Biochemist: The starting design is a 67-residue minibinder: SKPWRILGRLVLPESFKPRPYTDEEIEAMNELVIEAGREAGRLMKSGRPEDRERAVRIIRDLIRELQ
Its target is a DUF4440 domain-containing protein from Archangiaceae: MADREEDLVTTADEAQLRQLEQDMFSAIRTRDRQLLESILDERFELRVPGSPTADRAGFIGAILAIPGTILSVESDDLRVHVYGDVGVLTGRQHARVRLEDGTIVDDVGAFTDIALNGGWFSLTASPCQPPPDSSRARLGFTSAAAWGDG

A model of the two together, with the target as the first chain:
Amino acid sequence: MADREEDLVTTADEAQLRQLEQDMFSAIRTRDRQLLESILDERFELRVPGSPTADRAGFIGAILAIPGTILSVESDDLRVHVYGDVGVLTGRQHARVRLEDGTIVDDVGAFTDIALNGGWFSLTASPCQPPPDSSRARLGFTSAAAWGDG
Amino acid sequence: SKPWRILGRLVLPESFKPRPYTDEEIEAMNELVIEAGREAGRLMKSGRPEDRERAVRIIRDLIRELQ
């Protein structure tokens, strides 16, 4: 039975979303601010239960502030679901960081990313303004950990 | 050829929290996010600005409700 046109579009979207996630991991590892800003929506929020919500600037700032070298950021069990212009990606992220004192931190966390197709920018013509920085929270390192724990 | 962007990320840390999430808890979280994504996708299909705003709100409310 031939595939429906919707299935073909979903397959292409799925491949784009898998690539987007790979670009995200690479941008985190290399601390590429511009690439991160191109991947993350202006309204982006990170949630780690038990910690305050971080916005896009807070997430990027936390990555840039990690005291050490990000050795690897990888995922396994990456699953992709496409619902029109909404994508949901689930997986488990493995990150390794060598801190300035030589300590290796292995950070593992289950994650779910929710993505929007670019139509959102055409609908939100208002200026992109990051909310005030409120990311003082002690977060475990999983792609967006704030290393400000005391 | 519209670009995809990530609106939200939910993370259940396994290495640093006092008690790790079980596989059942992780799957339950995934199911909640998938259902919210499906509802948001349905709303986005209408093309109406208020439905798009509601779709974003559904996603952001889910992200914020995890305590």
How does the binder sit?

Structural biologist: Every structure and effect here is a prediction, with no binding measurements behind it. Binder residues 4 to 13 form a strand that hydrogen-bonds to the target's backbone on both sides, around E45 and I114. Two binder helices follow, covering a surface that includes target Y83, I114 and R47.

Biochemist: What do the binder substitutions L7->V, G8->V and I63->A do?

Structural biologist: Binder L7 lies against target D41, R43 and L116, G8 pairs with the backbone of target I114, and I63, in the second helix, touches target R47. The result is a predicted gain, and this design becomes the parent for further substitutions. V7 trades target R43 for I114, G119 and W120, V8 keeps the backbone bond, and A63 has no steady contact. No single substitution can take the credit.

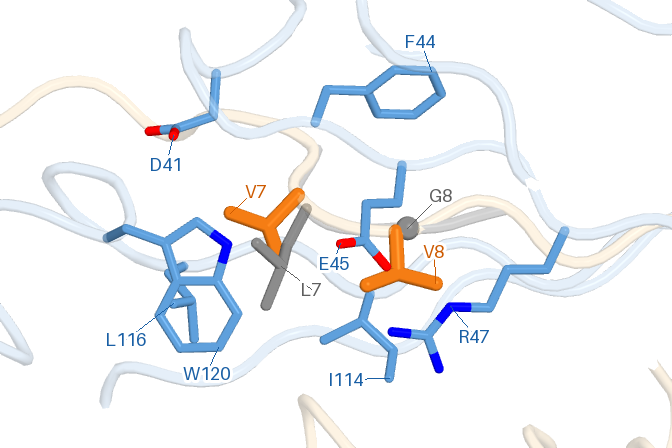
Binder L7->V and G8->V near target E45, I114 and W120, with old side chains gray, new ones orange and target residues blue. Dashes in these pictures mark polar contacts in a single prediction; the description keeps to bonds found in a majority of the models.

Biochemist: What about I6->N with G37->L?

Structural biologist: I6 sits among target L20, I39, L40 and F44, while G37, in the first helix, grazes target Y83, V86 and V88. Predicted affinity falls sharply. N6 hydrogen-bonds to target D113 and L37 reaches target V86, V88 and I114, but binder V33 and I59 lose their hold on I114. A polar group in a greasy pocket, bulk under the helix, or both could be responsible.

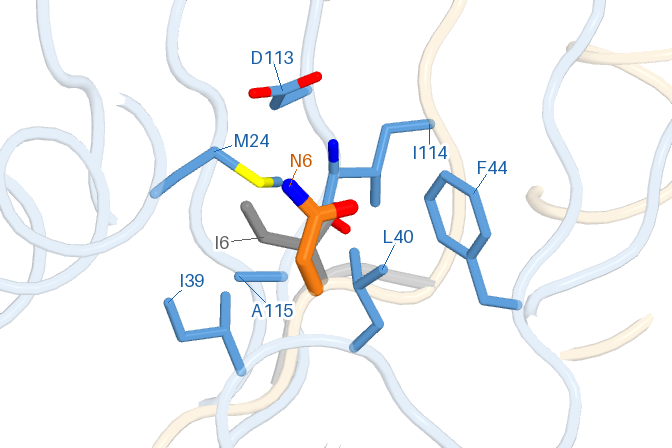
Binder I6->N near target M24, I39, F44 and D113.

Biochemist: And R5->M, R9->G and D23->N?

Structural biologist: R5 hydrogen-bonds to the backbone of target S38. R9 forms salt bridges with target E21 and D113, as D23 does with target R92. Predicted binding is about unchanged, so the parent stays. Those side-chain bonds vanish, though the strand's backbone pairing survives and M5 touches target I39. The contacts don't explain why losing so much costs so little.

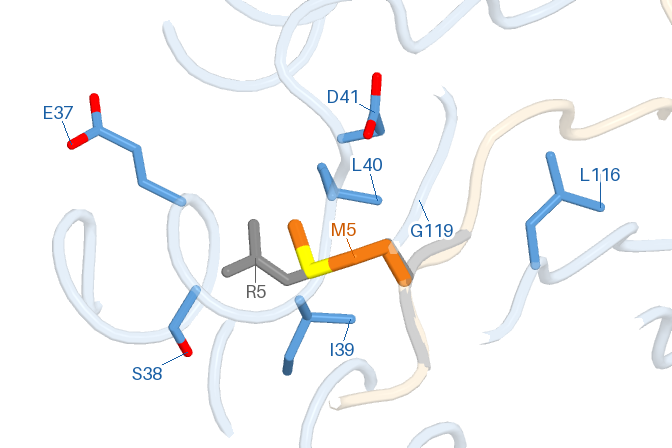
Binder R5->M near target S38, I39 and D41.

Biochemist: How does V11->E fare alone?

Structural biologist: V11 only pairs with the backbone of target R47. The calculation favors the substitution, and it is carried forward. E11 keeps that pairing and also rests against target L46, so its longer side chain may help by covering more surface. No salt bridge appears.

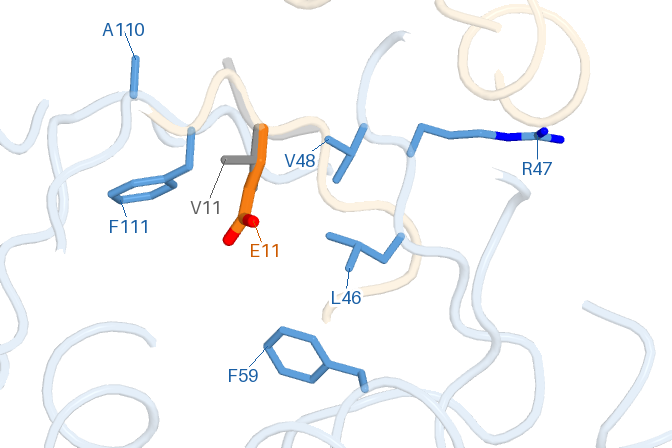
Binder V11->E near target L46, R47 and F111.

Biochemist: What happens with V8->M and Y21->I?

Structural biologist: V8 touches target I114, and Y21, in a binder loop, brushes target P49. The pair is predicted to weaken binding and is dropped. M8 extends to target R47, binder A63 and R64 lose contacts with that arginine, and I21 has no steady partner. Methionine may crowd the second helix, though the missing tyrosine could also matter.

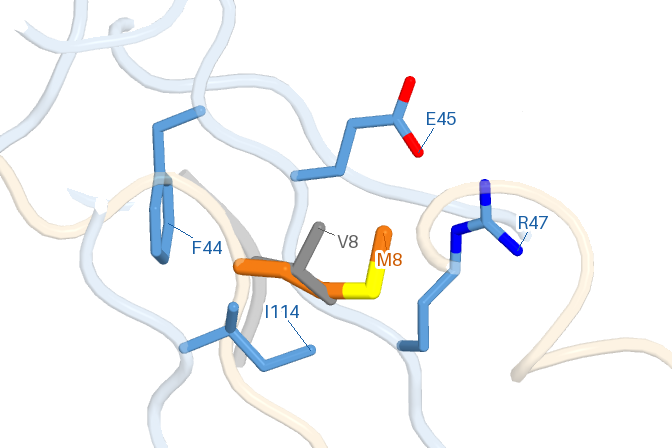
Binder V8->M near target R47 and I114.

Biochemist: And V8->T with E14->D?

Structural biologist: V8 again starts against target I114, while E14, just past the strand, forms a salt bridge with target R92. The calculation shows no real preference, leaving the parent in place. T8 and D14 preserve those contacts, probably because one keeps the branched shape and the other the charge.

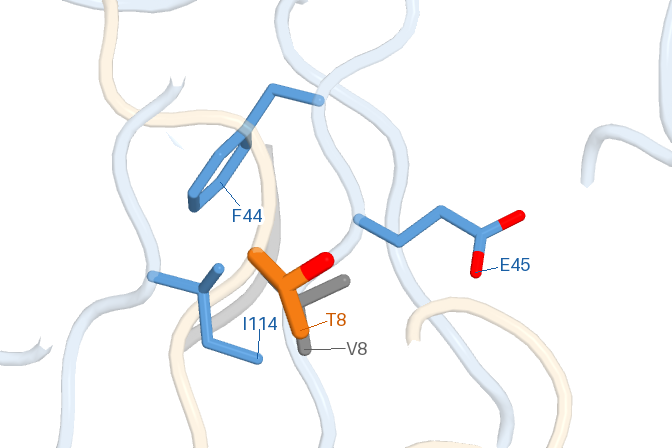
Binder V8->T near target F44, E45 and I114.

Biochemist: What comes of V8->G, F16->L and G37->A?

Structural biologist: V8 leans on target I114, loop residue F16 has no steady contact, and G37 skims target Y83, V86 and V88. This design is expected to be a stronger binder and becomes the parent. G8 retains the backbone bond, L16 meets target P49, and A37 meets target Y83. Binder L62 also reaches target I114, perhaps using room the valine leaves, but the individual effects can't be separated.

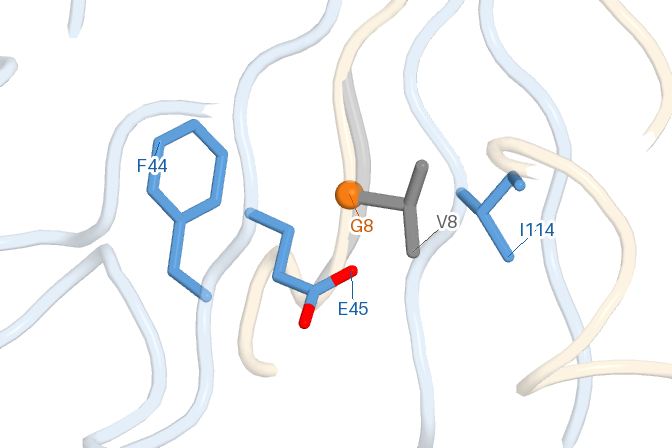
Binder V8->G near target F44, E45 and I114.

Biochemist: What does V7->L do by itself?

Structural biologist: V7 contacts target D41, I114, L116 and W120. Restoring leucine gives a predicted loss, so valine stays. L7 picks up target R43 but gives up I114 and W120, suggesting that valine fits this nonpolar patch better in this parent.

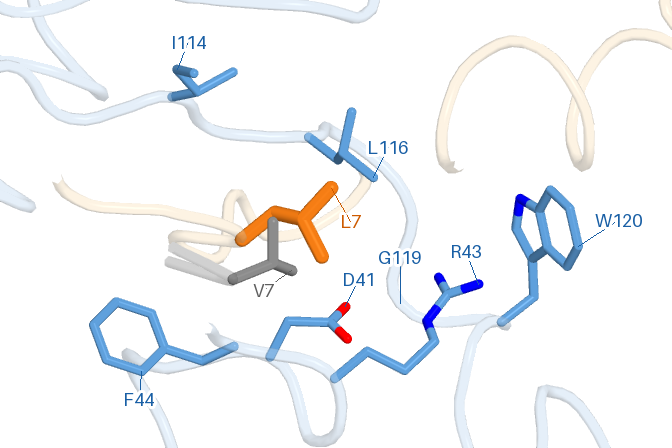
Binder V7->L near target R43, I114 and W120.

Biochemist: How about K2->Y with R9->L?

Structural biologist: K2, ahead of the strand, touches target N117 and G118. R9 lies along target F44, L46 and F111, bonding to E21, D113 and Q93. The pair is strongly disfavored by the calculation and set aside. L9 keeps the nonpolar contacts without those side-chain bonds, and Y2 moves over to target L20, D23, L35 and I39. Lost salt bridges alone are a doubtful explanation, since the design with G9 holds level. Leucine may shut water away from the unpaired acids, or the shift at position 2 may be costly.

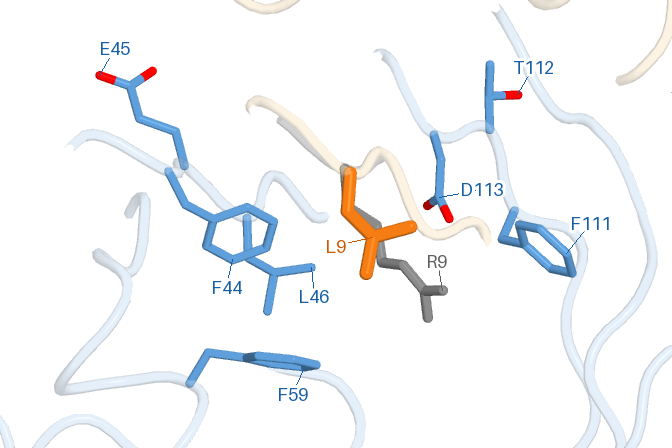
Binder R9->L near target F44, L46, F111 and D113.

Biochemist: And G41->L?

Structural biologist: G41, in the first helix, makes only glancing contact with target Y83 and V86. There is a large predicted loss, and glycine is retained. L41 presses against target Y83 and G84, while binder R5 and L16 lose contacts elsewhere. The helix probably lies too close here to accept leucine without shifting the binder.

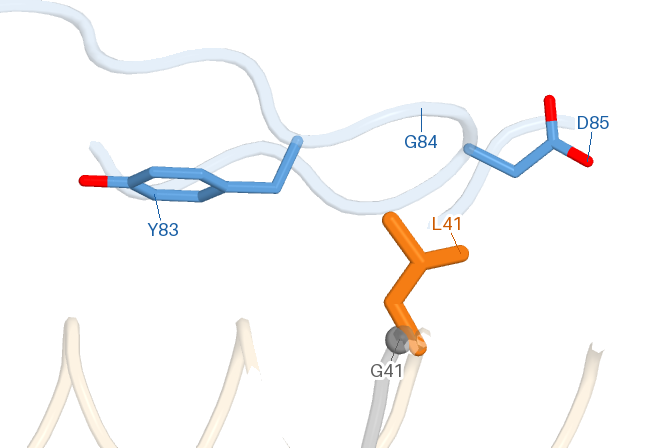
Binder G41->L near target Y83, G84 and D85, with the old binder laid onto the new pose.

Biochemist: What about V7->L together with A63->L?

Structural biologist: V7 touches target D41, I114, L116 and W120, and A63 touches target R47. Predicted affinity rises, and both enter the parent. L7 again exchanges target I114 and W120 for R43, but L63 now spans target R47 and I114, and binder E53 gains a salt bridge with target R43. Because V7->L alone is disfavored in the same parent, the benefit points to L63, by itself or in partnership with L7. It plausibly covers the part of I114 that position 7 vacates.

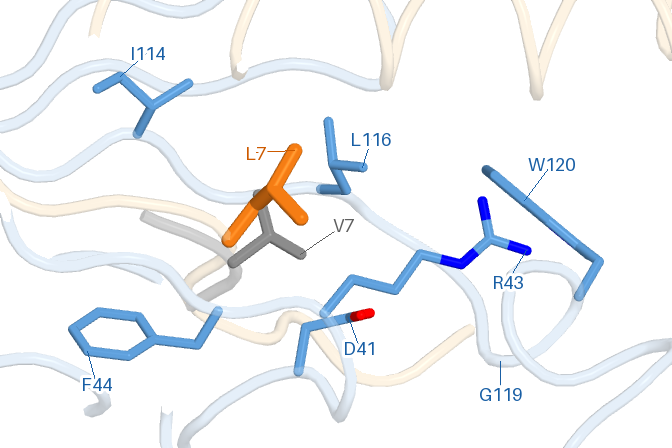
Binder V7->L near target D41, R43, I114 and L116.

Biochemist: What does L63->Y do?

Structural biologist: L63 rests on target R47 and I114, and its backbone hydrogen-bonds to R47. Tyrosine is predicted to weaken binding greatly, so leucine stays. Y63 touches both residues and bonds to the backbone of target T112. However, the backbone bonds from binder positions 63 and 66 to target R47 disappear, as does the salt bridge from binder R64 to target E45. The ring seems to displace the end of the helix.

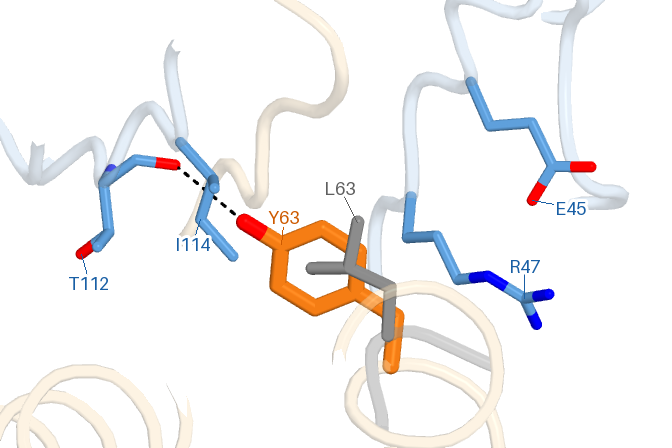
Binder L63->Y near target E45, R47, T112 and I114.

Biochemist: And W4->R, E11->V and R52->E?

Structural biologist: W4 nestles among target residues including Q16, L17, V86 and A115, hydrogen-bonding to Q16. E11 now touches target L46, F141 and T142, and R52, in the second helix, lies against target W120 and F121. This design is expected to be a much weaker binder and is dropped. R4 forms a salt bridge with target D13, and E52 with target R43, but much of the tryptophan's packing goes, and V11 keeps only backbone pairing. The new charge pairs apparently can't replace the lost packing.

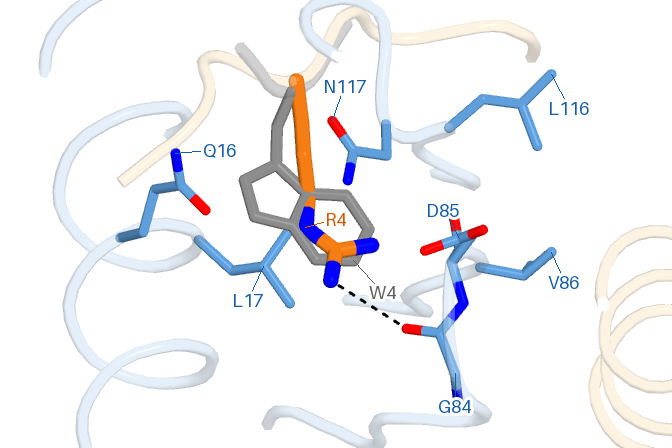
Binder W4->R near target Q16, L17, D85 and N117.

Biochemist: How does R52->M compare with the parent?

Structural biologist: R52 starts against target W120 and F121. Predicted affinity holds about level, and the parent is unchanged. M52 still touches W120, which suggests that this position doesn't need a positive charge.

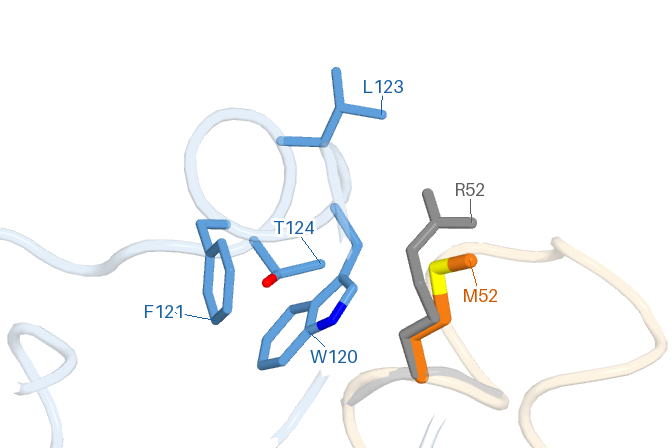
Binder R52->M near target W120 and F121.

Biochemist: What about I6->Y, R60->N and L63->W?

Structural biologist: I6 fills the pocket lined by target L20, M24, I39, L40 and F44. R60 forms a salt bridge with target E45, and L63 covers target R47 and I114. The calculation disfavors this design, so none is kept. Y6 stays in the pocket and adds hydrogen bonds to target L20 and E21, but N60 loses contact. With W63, the helix end loses the same bonds as with tyrosine, so crowding is again plausible, though not isolated here.

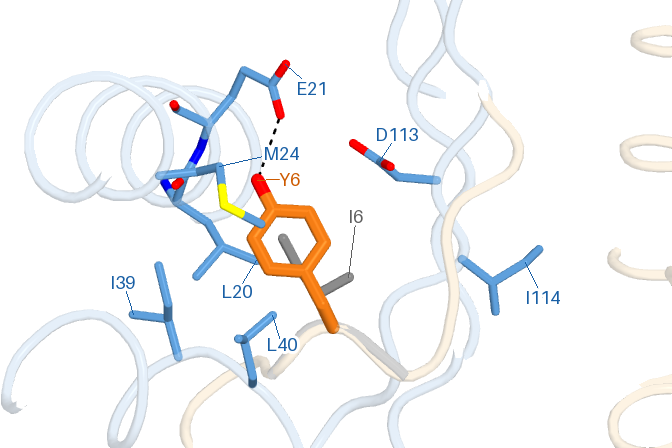
Binder I6->Y near target L20, E21, M24 and I39.

Biochemist: And W4->K, E11->V and R52->E?

Structural biologist: W4 occupies its broad site around target L17 and V86, E11 reaches target L46, F141 and T142, and R52 meets target W120 and F121. Predicted affinity falls steeply, and the parent stands. K4 touches only target N117, V11 loses target L46 and F141, and E52 pairs with target R43. Emptying the tryptophan site is a likely cause, but the design also undoes the favored V11->E, so the blame may be shared.

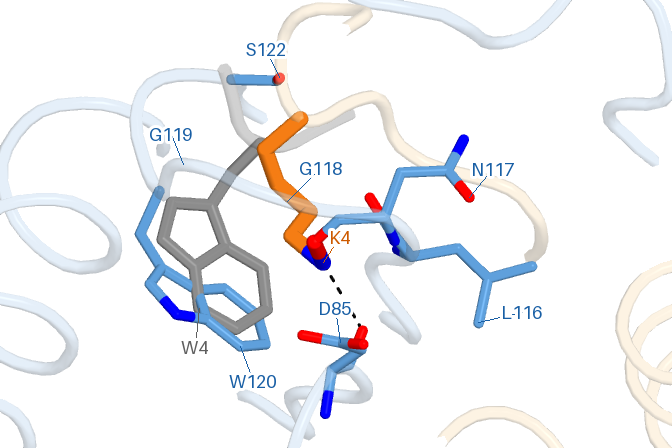
Binder W4->K near target D85, L116 and N117.

Biochemist: Which design is best overall?

Structural biologist: The parent that emerges from V7->L with A63->L: SKPWRILGRLELPESLKPRPYTDEEIEAMNELVIEAAREAGRLMKSGRPEDRERAVRIIRDLLRELQ
It is expected to be a far stronger binder than the start, and its interface is predicted with confidence. Its net substitutions are V11->E, F16->L, G37->A and I63->L, with L7 and G8 back as they began.

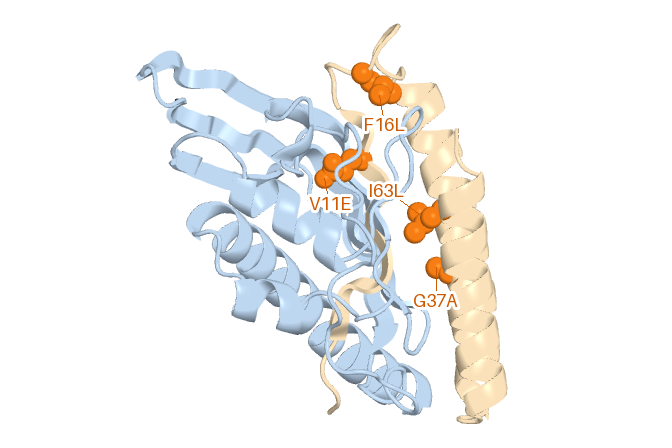
The final complex, with the target pale blue, the binder pale orange and side chains that differ from the start as orange spheres.

Biochemist: So what does this target want from a binder?

Structural biologist: The predictions favor a strand paired along both edges, with tryptophan at binder position 4, isoleucine in the nonpolar pocket at 6, and glutamate at 11 reaching target L46. Of those, only position 11 is varied alone. Binder R9 suits target E21 and D113, although one design does without it at no clear cost. Position 8 accepts glycine, valine or threonine, and position 7 takes an aliphatic side chain, with valine preferred when 63 is alanine.

On the helices, they favor small residues facing target Y83, alanine at 37 and glycine at 41, and leucine at 63 across target R47 and I114. The clearest things to avoid are leucine at 41 and tyrosine at 63. Combined substitutions also argue, less directly, against a positive charge at 4, asparagine at 6, methionine at 8, leucine at 9 or 37, and tryptophan at 63.